# Mutating a helical minibinder against a basic face of Cse2/CasB

This site on the type I-E CRISPR-associated protein Cse2/CasB of Shewanella xiamenensis is crowded with lysines and arginines. Their charged tips favor water or polar partners, while their hydrocarbon stems and a few neighboring residues offer nonpolar surface. A binder, here a 64-residue helical miniprotein, has to accommodate both kinds of chemistry.

Target sequence: MSNLSPELSCLRWWQTLFLPAEQLKEHGLQTAPTLYKAQLKRCDSLSAIMLTEGFRALWLSLPTEIIEKATEQDFACWATLAGVLVYVKRDSKQKLAQVAGNKADGDKSVVSELRFAQLQDAKNAEELLRRMRRVLQQVDHEASVIALIKDVQQWFVEHYNFRPERADKRIAVQWAMDYYRAASAKK

Starting binder: MSSEEINEEFEEIKKILRAIQSILKSILRKYSDYLSFDIQDILFDIIDELDVAIYEIEEMMEKN

Here is the predicted structure of the unmutated complex.
């Protein structure tokens, strides 16, 4: 049985989709079927994602305790992660909002303020999925996988369980801080 | 037609699909200020569907 954290289990699942076989051997992992990526990218809804083999592989890789205790919202969170993470082709150290704010050509950020605001304004999981996918396309599919996992988990906690009273602890504010810090940096 | 010949044709098809993606990405980069969000979203959606097609072709090539 896996004793990895659910976040590390999810990272390992992502690695089976995108890392070459020789790198996977270092973790005792095998390449996932290429079909998983196509199936997940075709899905534009959580219900469709939940029916895929790729999502099933993620779900079954999680610690047994997590599976047994999962609420409906926990299940939806992992389905959202499967749909978001299939759009990440390369892992990195930069958080999504940082990469989105980085300057591209001239003074403009890679992701415009208007497009970034669409992500911040997501009202439900389906909107979050679509808008994160759009941002990932614009950052050329490269962002921190582990940070994305934590961001989506925090988004779900805020929208379905408990919204922090301190504004600076809310995910949309944290994204804005990361974005504008990156957009303001020249060095 | 042999498996090798079929896979060579699929590799050429993938190259064409990637070239179309590159053109669409260039349009989005250069002309975003002149394109409505609706048009931009259509172009992003096309790029996504081309990714799906490429993955499906790769799956097919693995089974040959």
């Amino acid at each position: 049985m896996s004793n990895l954290s659910p976040e590390l289990s999810c990272l390992r699942w992502w690695q089976t989709l995108f890392l070459p076989a020789e790198q996977l051997k270092e973790h005792g992992l095998q390449t996932a079927p290429t079909l998983y990526k196509a199936q997940l990218k075709r899905c534009d809804s959580l219900s469709a994602i939940m029916l895929t083999e790729g999502f099933r592989a993620l779900w079954l890789s999680l610690p047994t305790e997590i599976i047994e205790k999962a609420t409906e919202q926990d299940f939806a969170c992992w389905a959202t992660l499967a749909g978001v993470l299939v759009y990440v082709k390369r892992d990195s150290k930069q958080k999504l909002a940082q990469v989105a704010g980085n300057k591209a050509d001239g003074d403009k950020s890679v992701v415009s303020e208007l497009r970034f605001a669409q992500l911040q304004d997501a009202k439900n999981a389906e909107e979050l999925l679509r808008r994160m996918r759009r941002v990932l396309q614009q950052v050329d599919h490269e962002a921190s996988v582990i940070a994305l996992i934590k961001d989506v988990q925090q988004w779900f906690v805020e929208h379905y369980n408990f919204r922090p009273e301190r504004a600076d602890k809310r995910i949309a504010v944290q994204w804005a801080m990361d974005y504008y810090r990156a957009a303001s940096a020249k060095k | 037609m042999s498996s090798e010949e079929i896979n060579e044709e699929f590799e050429e098809i993938k190259k064409i699909l990637r070239a179309i993606q590159s053109i669409l990405k260039s349009i989005l980069r250069k002309y975003s200020d002149y394109l409505s969000f609706d048009i931009q979203d259509i172009l992003f959606d096309i790029i996504d569907e081309l990714d799906v097609a490429i993955y499906e072709i790769e799956e097919m090539m693995e089974k040959n």

All structures and binding effects described here come from computation, not experiment.

The starting binder lays its second helix along the site. Its D41 and D45 face target R134, D48 meets target Y87 and Q137, and D51 pairs with target K41 and K89. Each variant is made from the current lead and compared with it.

## E56Y

E56Y is predicted to strengthen binding and becomes the current lead. The glutamate, late in the second helix, forms a salt bridge with target R42; the tyrosine instead rests against target L35 and A38. Covering this nonpolar patch is plausibly worth more than the ion pair.

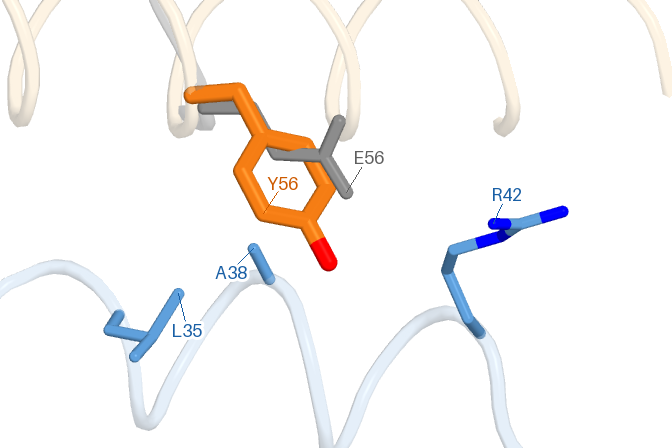
E56Y beside target L35, A38 and R42, with the old side chain gray, the new one orange and target residues blue. Here and below, any dashes link polar atoms that lie close in one sampled model; the discussion ignores those that don't recur across predictions.

## F44E/Y55K/E59W

F44E/Y55K/E59W brings a large predicted loss and is dropped. In the lead, F44 lies against target R134, Q137 and Q138, Y55 covers target T34, K37 and A38, and E59 grazes target T34 and L35. The variant cannot be placed reliably, so its contacts are unknown. Trading two packed rings for charges is a likely cost, although the tryptophan may contribute.

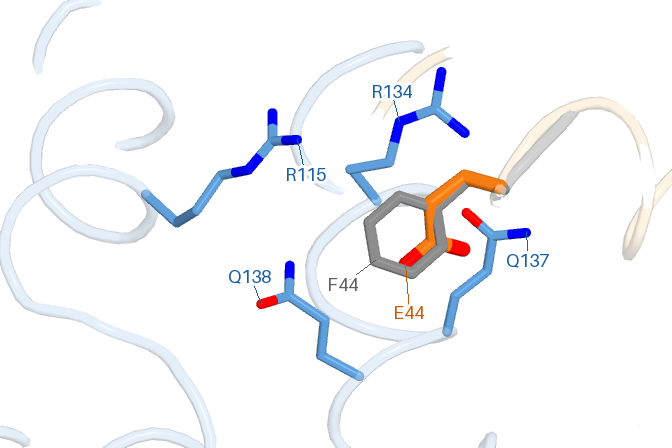
F44E, overlaid on the lead's pose, with target R115, R134, Q137 and Q138.

## K25L/D33E/D41S

With K25L/D33E/D41S the modelled interface deteriorates sharply, and the lead stands. On the binder's first helix, L25 still touches target D140 but loses the lysine's salt bridge, while E33 preserves the pairing with target K108. On the second, S41 gives up bridges to target R115 and R134, and the binder shifts. The lost ion pairs probably matter, but their shares cannot be separated.

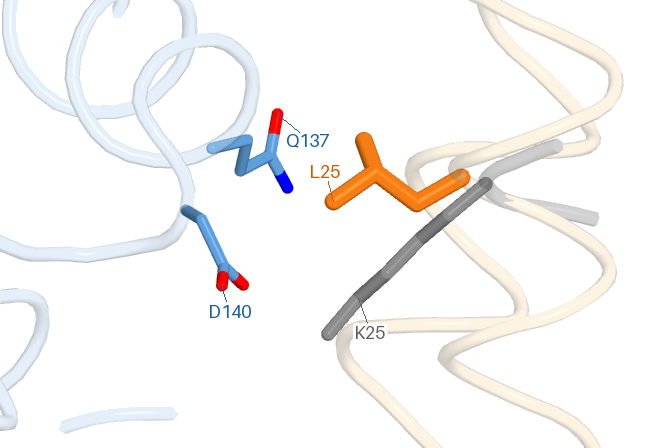
K25L with target Q137 and D140.

## M1S/F37E/K63Q

M1S/F37E/K63Q is predicted to be beneficial, and all three mutations are carried forward. Binder position 37 exchanges a ring lying against target L114 and R115 for a salt bridge to R115. Further along, binder D45 and D48 gain hydrogen bonds to target Q137 and H141, respectively, while some other contacts lapse. Neither terminal mutation makes steady target contact, so F37E is the likeliest contributor, though it is not tested alone.

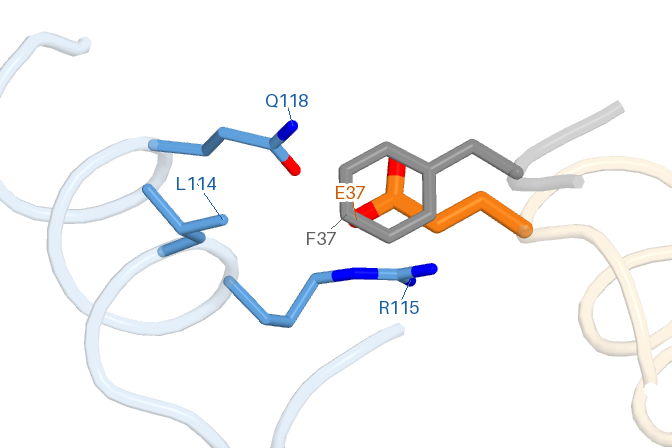
F37E with target L114, R115 and Q118.

## V52I

V52I is predicted to weaken binding, so the lead keeps valine. That valine fits against target A38, K41 and R42, whereas isoleucine loses the A38 contact despite being larger. Hydrogen bonds also rearrange around binder positions 44 to 48, suggesting that the extra carbon changes how this helix sits.

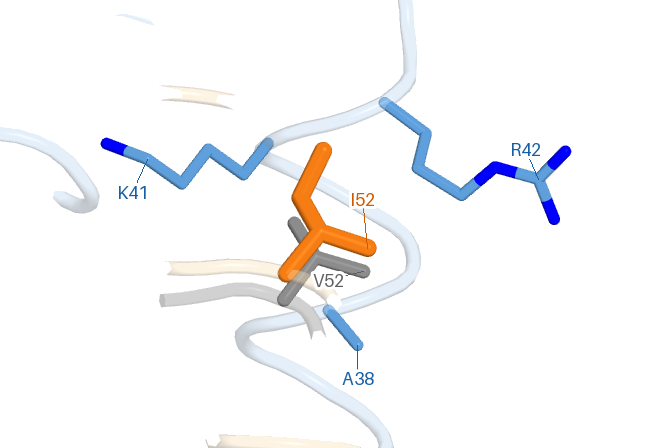
V52I with target A38, K41 and R42.

## D41H/D48N/E49I

D41H/D48N/E49I is predicted to be strongly deleterious and is set aside. In the lead, these acids pair with target R115, K41 and R42, respectively. No dependable binding arrangement emerges for the variant, plausibly because so much complementary charge disappears at once. Asparagine can still form hydrogen bonds, but cannot replace an ion pair.

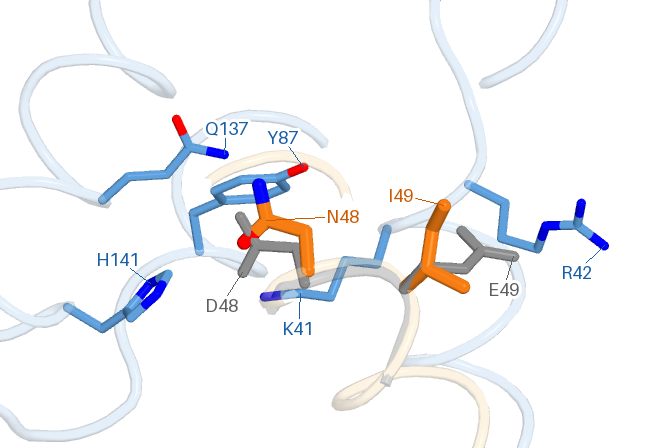
D48N and E49I, overlaid on the lead's pose, with target K41, R42, Y87, Q137 and H141.

## E37D/D51Q/V52D

A large predicted loss follows E37D/D51Q/V52D, leaving the lead unchanged. The variant's placement is uncertain, so only the old contacts offer clues. The mutations shorten the acid reaching target R115, neutralize the partner of target K41 and K89, and put a carboxylate where valine meets target A38. Net charge is unchanged, which suggests that where the acids sit matters.

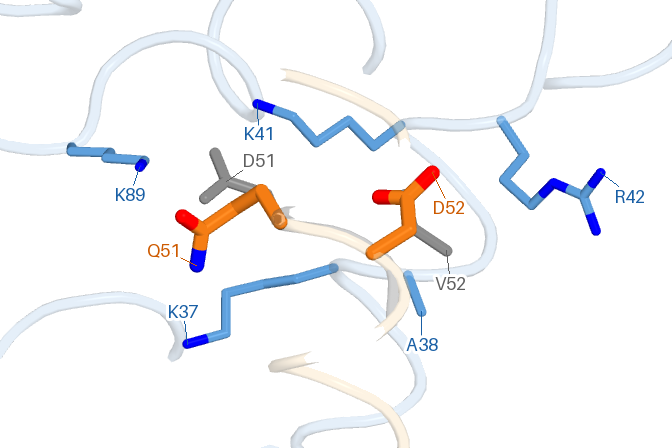
V52D and D51Q, overlaid on the lead's pose, with target K37, A38, K41, R42 and K89.

## K15D/D48T/D51E

K15D/D48T/D51E is predicted to weaken binding greatly and is not kept. Binder position 15 has no steady target contact either way. Threonine at 48 retains only the hydrogen bond to target Q137, and glutamate at 51 bridges to target K89 but no longer to K41. Target K41 thus loses both acidic partners, a plausible source of the damage.

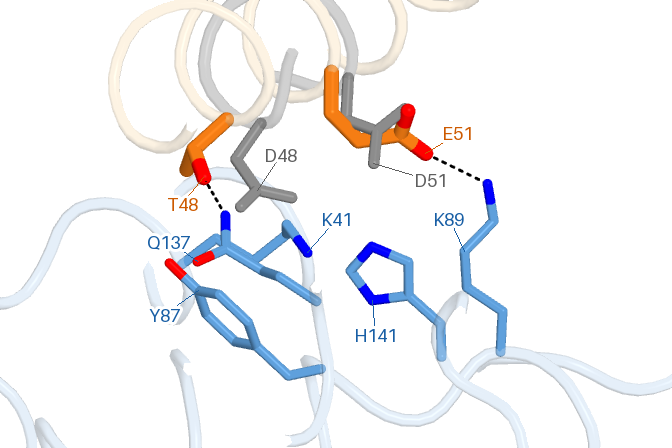
D48T and D51E with target K41, Y87, K89, Q137 and H141.

## E37Q/E49R/V52T

The modelled interface, on introducing E37Q/E49R/V52T, deteriorates severely, and the lead stays. The original glutamates pair with target R115 and R42; the variant neutralizes the first, reverses the second and makes the packed valine polar. Repulsion between binder R49 and target R42 is a reasonable suspicion, but there is no trustworthy pose to check it against.

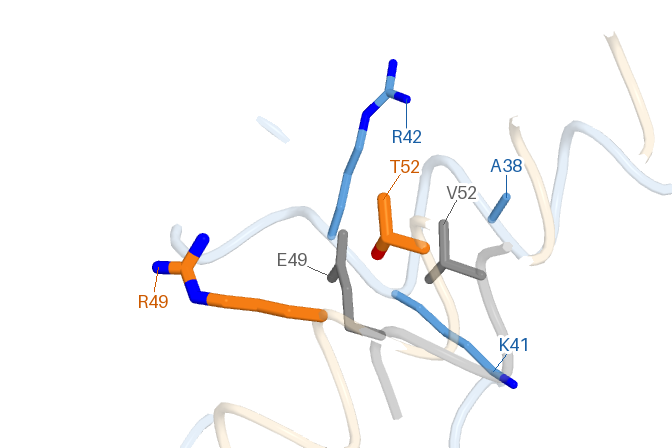
V52T and E49R with target A38, K41 and R42.

## R29E/D51E/Y56W

R29E/D51E/Y56W gives a large predicted loss and is discarded. In the lead, R29 only brushes target D105, whereas D51 pairs with target K41 and K89, and Y56 covers target L35 and A38. A longer acid and a bulkier ring may fit these places poorly, but the variant's position is too uncertain to tell.

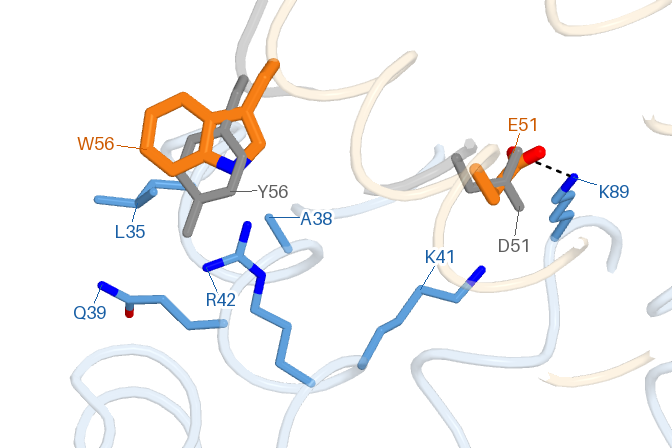
Y56W and D51E with target L35, A38, Q39, K41, R42 and K89.

## D41Y/D45V/V52I

D41Y/D45V/V52I is predicted to be highly deleterious and goes no further. It removes the acids that pair with target R115 and R134, and no reliable complex is found. Leaving those arginines without their partners probably adds to the cost that V52I already shows in this lead.

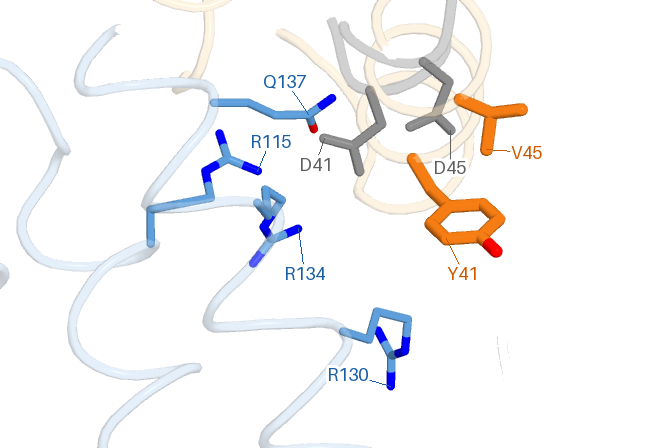
D41Y and D45V with target R115, R130, R134 and Q137.

## D48S

D48S alone produces a large predicted loss, so aspartate stays. The aspartate forms a salt bridge with target K41, lies against Y87, and hydrogen-bonds to Q137 and H141. Serine offers just a hydrogen bond to target Y87. This lead appears to depend on the carboxylate tying those residues together, and contacts gained by binder E37 and F44 do not compensate.

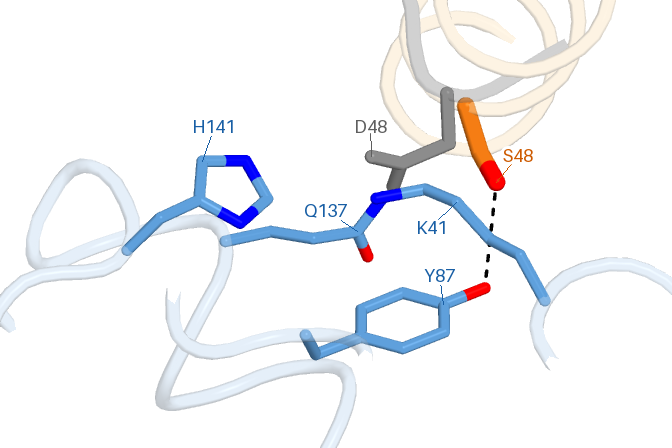
D48S with target K41, Y87, Q137 and H141.

## F44W/V52I/E59A

With F44W/V52I/E59A the modelled interface improves, and this variant becomes the current lead. Tryptophan keeps the phenylalanine's contacts with target Q137 and Q138, reaches R134 and adds a backbone hydrogen bond with Q137. Alanine settles against target T34 and L35, which the glutamate only skims.

Isoleucine again loses contact with target A38. Since V52I alone is unfavorable, its companions may outweigh it or change its surroundings. The broad indole against an arginine is an attractive explanation, but neither F44W nor E59A is tested separately.

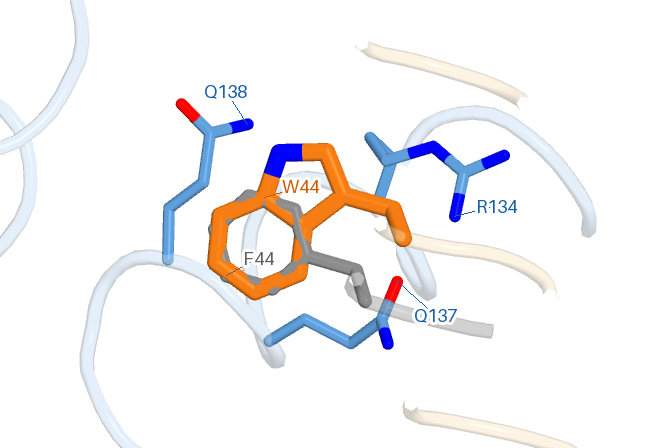
F44W with target R134, Q137 and Q138.

## I46M/D48S/Y55D

I46M/D48S/Y55D is predicted to be roughly neutral, and the lead is retained. Binder position 46 makes no steady target contact. Serine at 48 again keeps only a hydrogen bond to target Y87, while D55 gives up much of the tyrosine's packing for a salt bridge to target K41. This replacement partner for the lysine may explain why D48S is tolerated here, although the lead has also changed since it was tried alone.

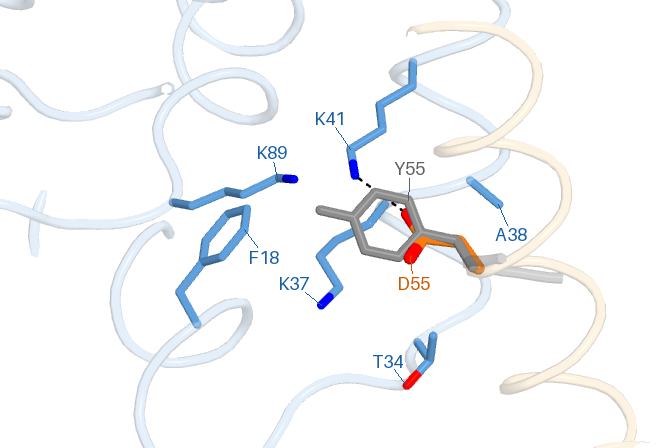
Y55D with target F18, T34, K37, A38, K41 and K89.

## E37Q/D51E/I52N

E37Q/D51E/I52N is predicted to weaken binding substantially and is not adopted. In the lead, E37 contacts target L114 and has hydrogen bonds with R115 and Q118; glutamine scarcely reaches them. Binder E51 keeps the bridge to target K89 and N52 still touches target R42, but both lose target K41. Loosening at either region could account for the result.

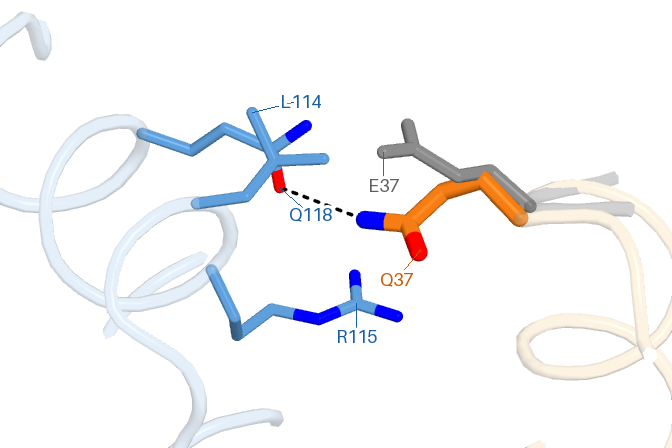
E37Q with target L114, R115 and Q118.

## What this target wants from a binder

The best design comes from the F44W/V52I/E59A variant and carries M1S/F37E/F44W/V52I/E56Y/E59A/K63Q in all. Its interface is confidently modelled, with a large predicted gain over the start.

Final binder: SSSEEINEEFEEIKKILRAIQSILKSILRKYSDYLSEDIQDILWDIIDELDIAIYYIEAMMEQN

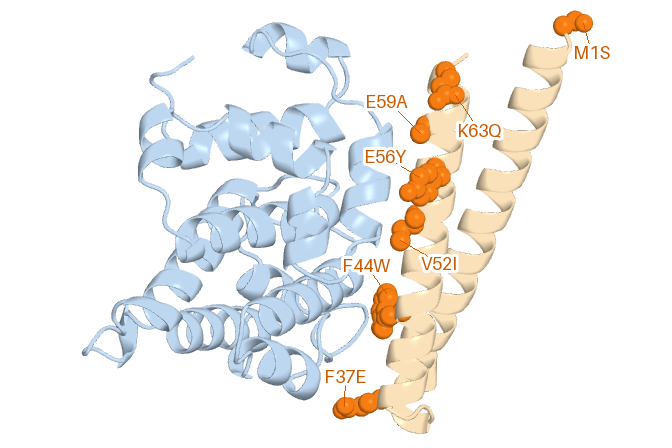
The final complex, with the target pale blue, the binder pale orange and side chains that differ from the start as orange spheres.

The predictions favor a helix with precisely placed acids: binder D41 and D45 for the target's R115/R134 pair, and D48 and D51 around target K41, Y87 and K89. The clearest evidence is for D48, whose loss is tolerated only in a variant that supplies another acid to target K41. Glutamate suits binder position 37, while K25 and D33 on the first helix add bridges to target D140 and K108.

Alongside these charges, the models favor packing groups: a large aromatic at binder position 44, a branched aliphatic at 52, and tyrosine at 56 over target L35 and A38. That tyrosine is the only gain traced to a single mutation, and in the final design it also hydrogen-bonds to target R42. Alanine fits at binder position 59, and tyrosine at 55, where aspartate can also serve in combination.

The predictions argue against stripping the central acids, lengthening binder D51 to glutamate, or making position 52 polar, though most of this evidence comes from combined mutations. Isoleucine at 52 is best treated as dependent on its companions, since alone it is a predicted loss.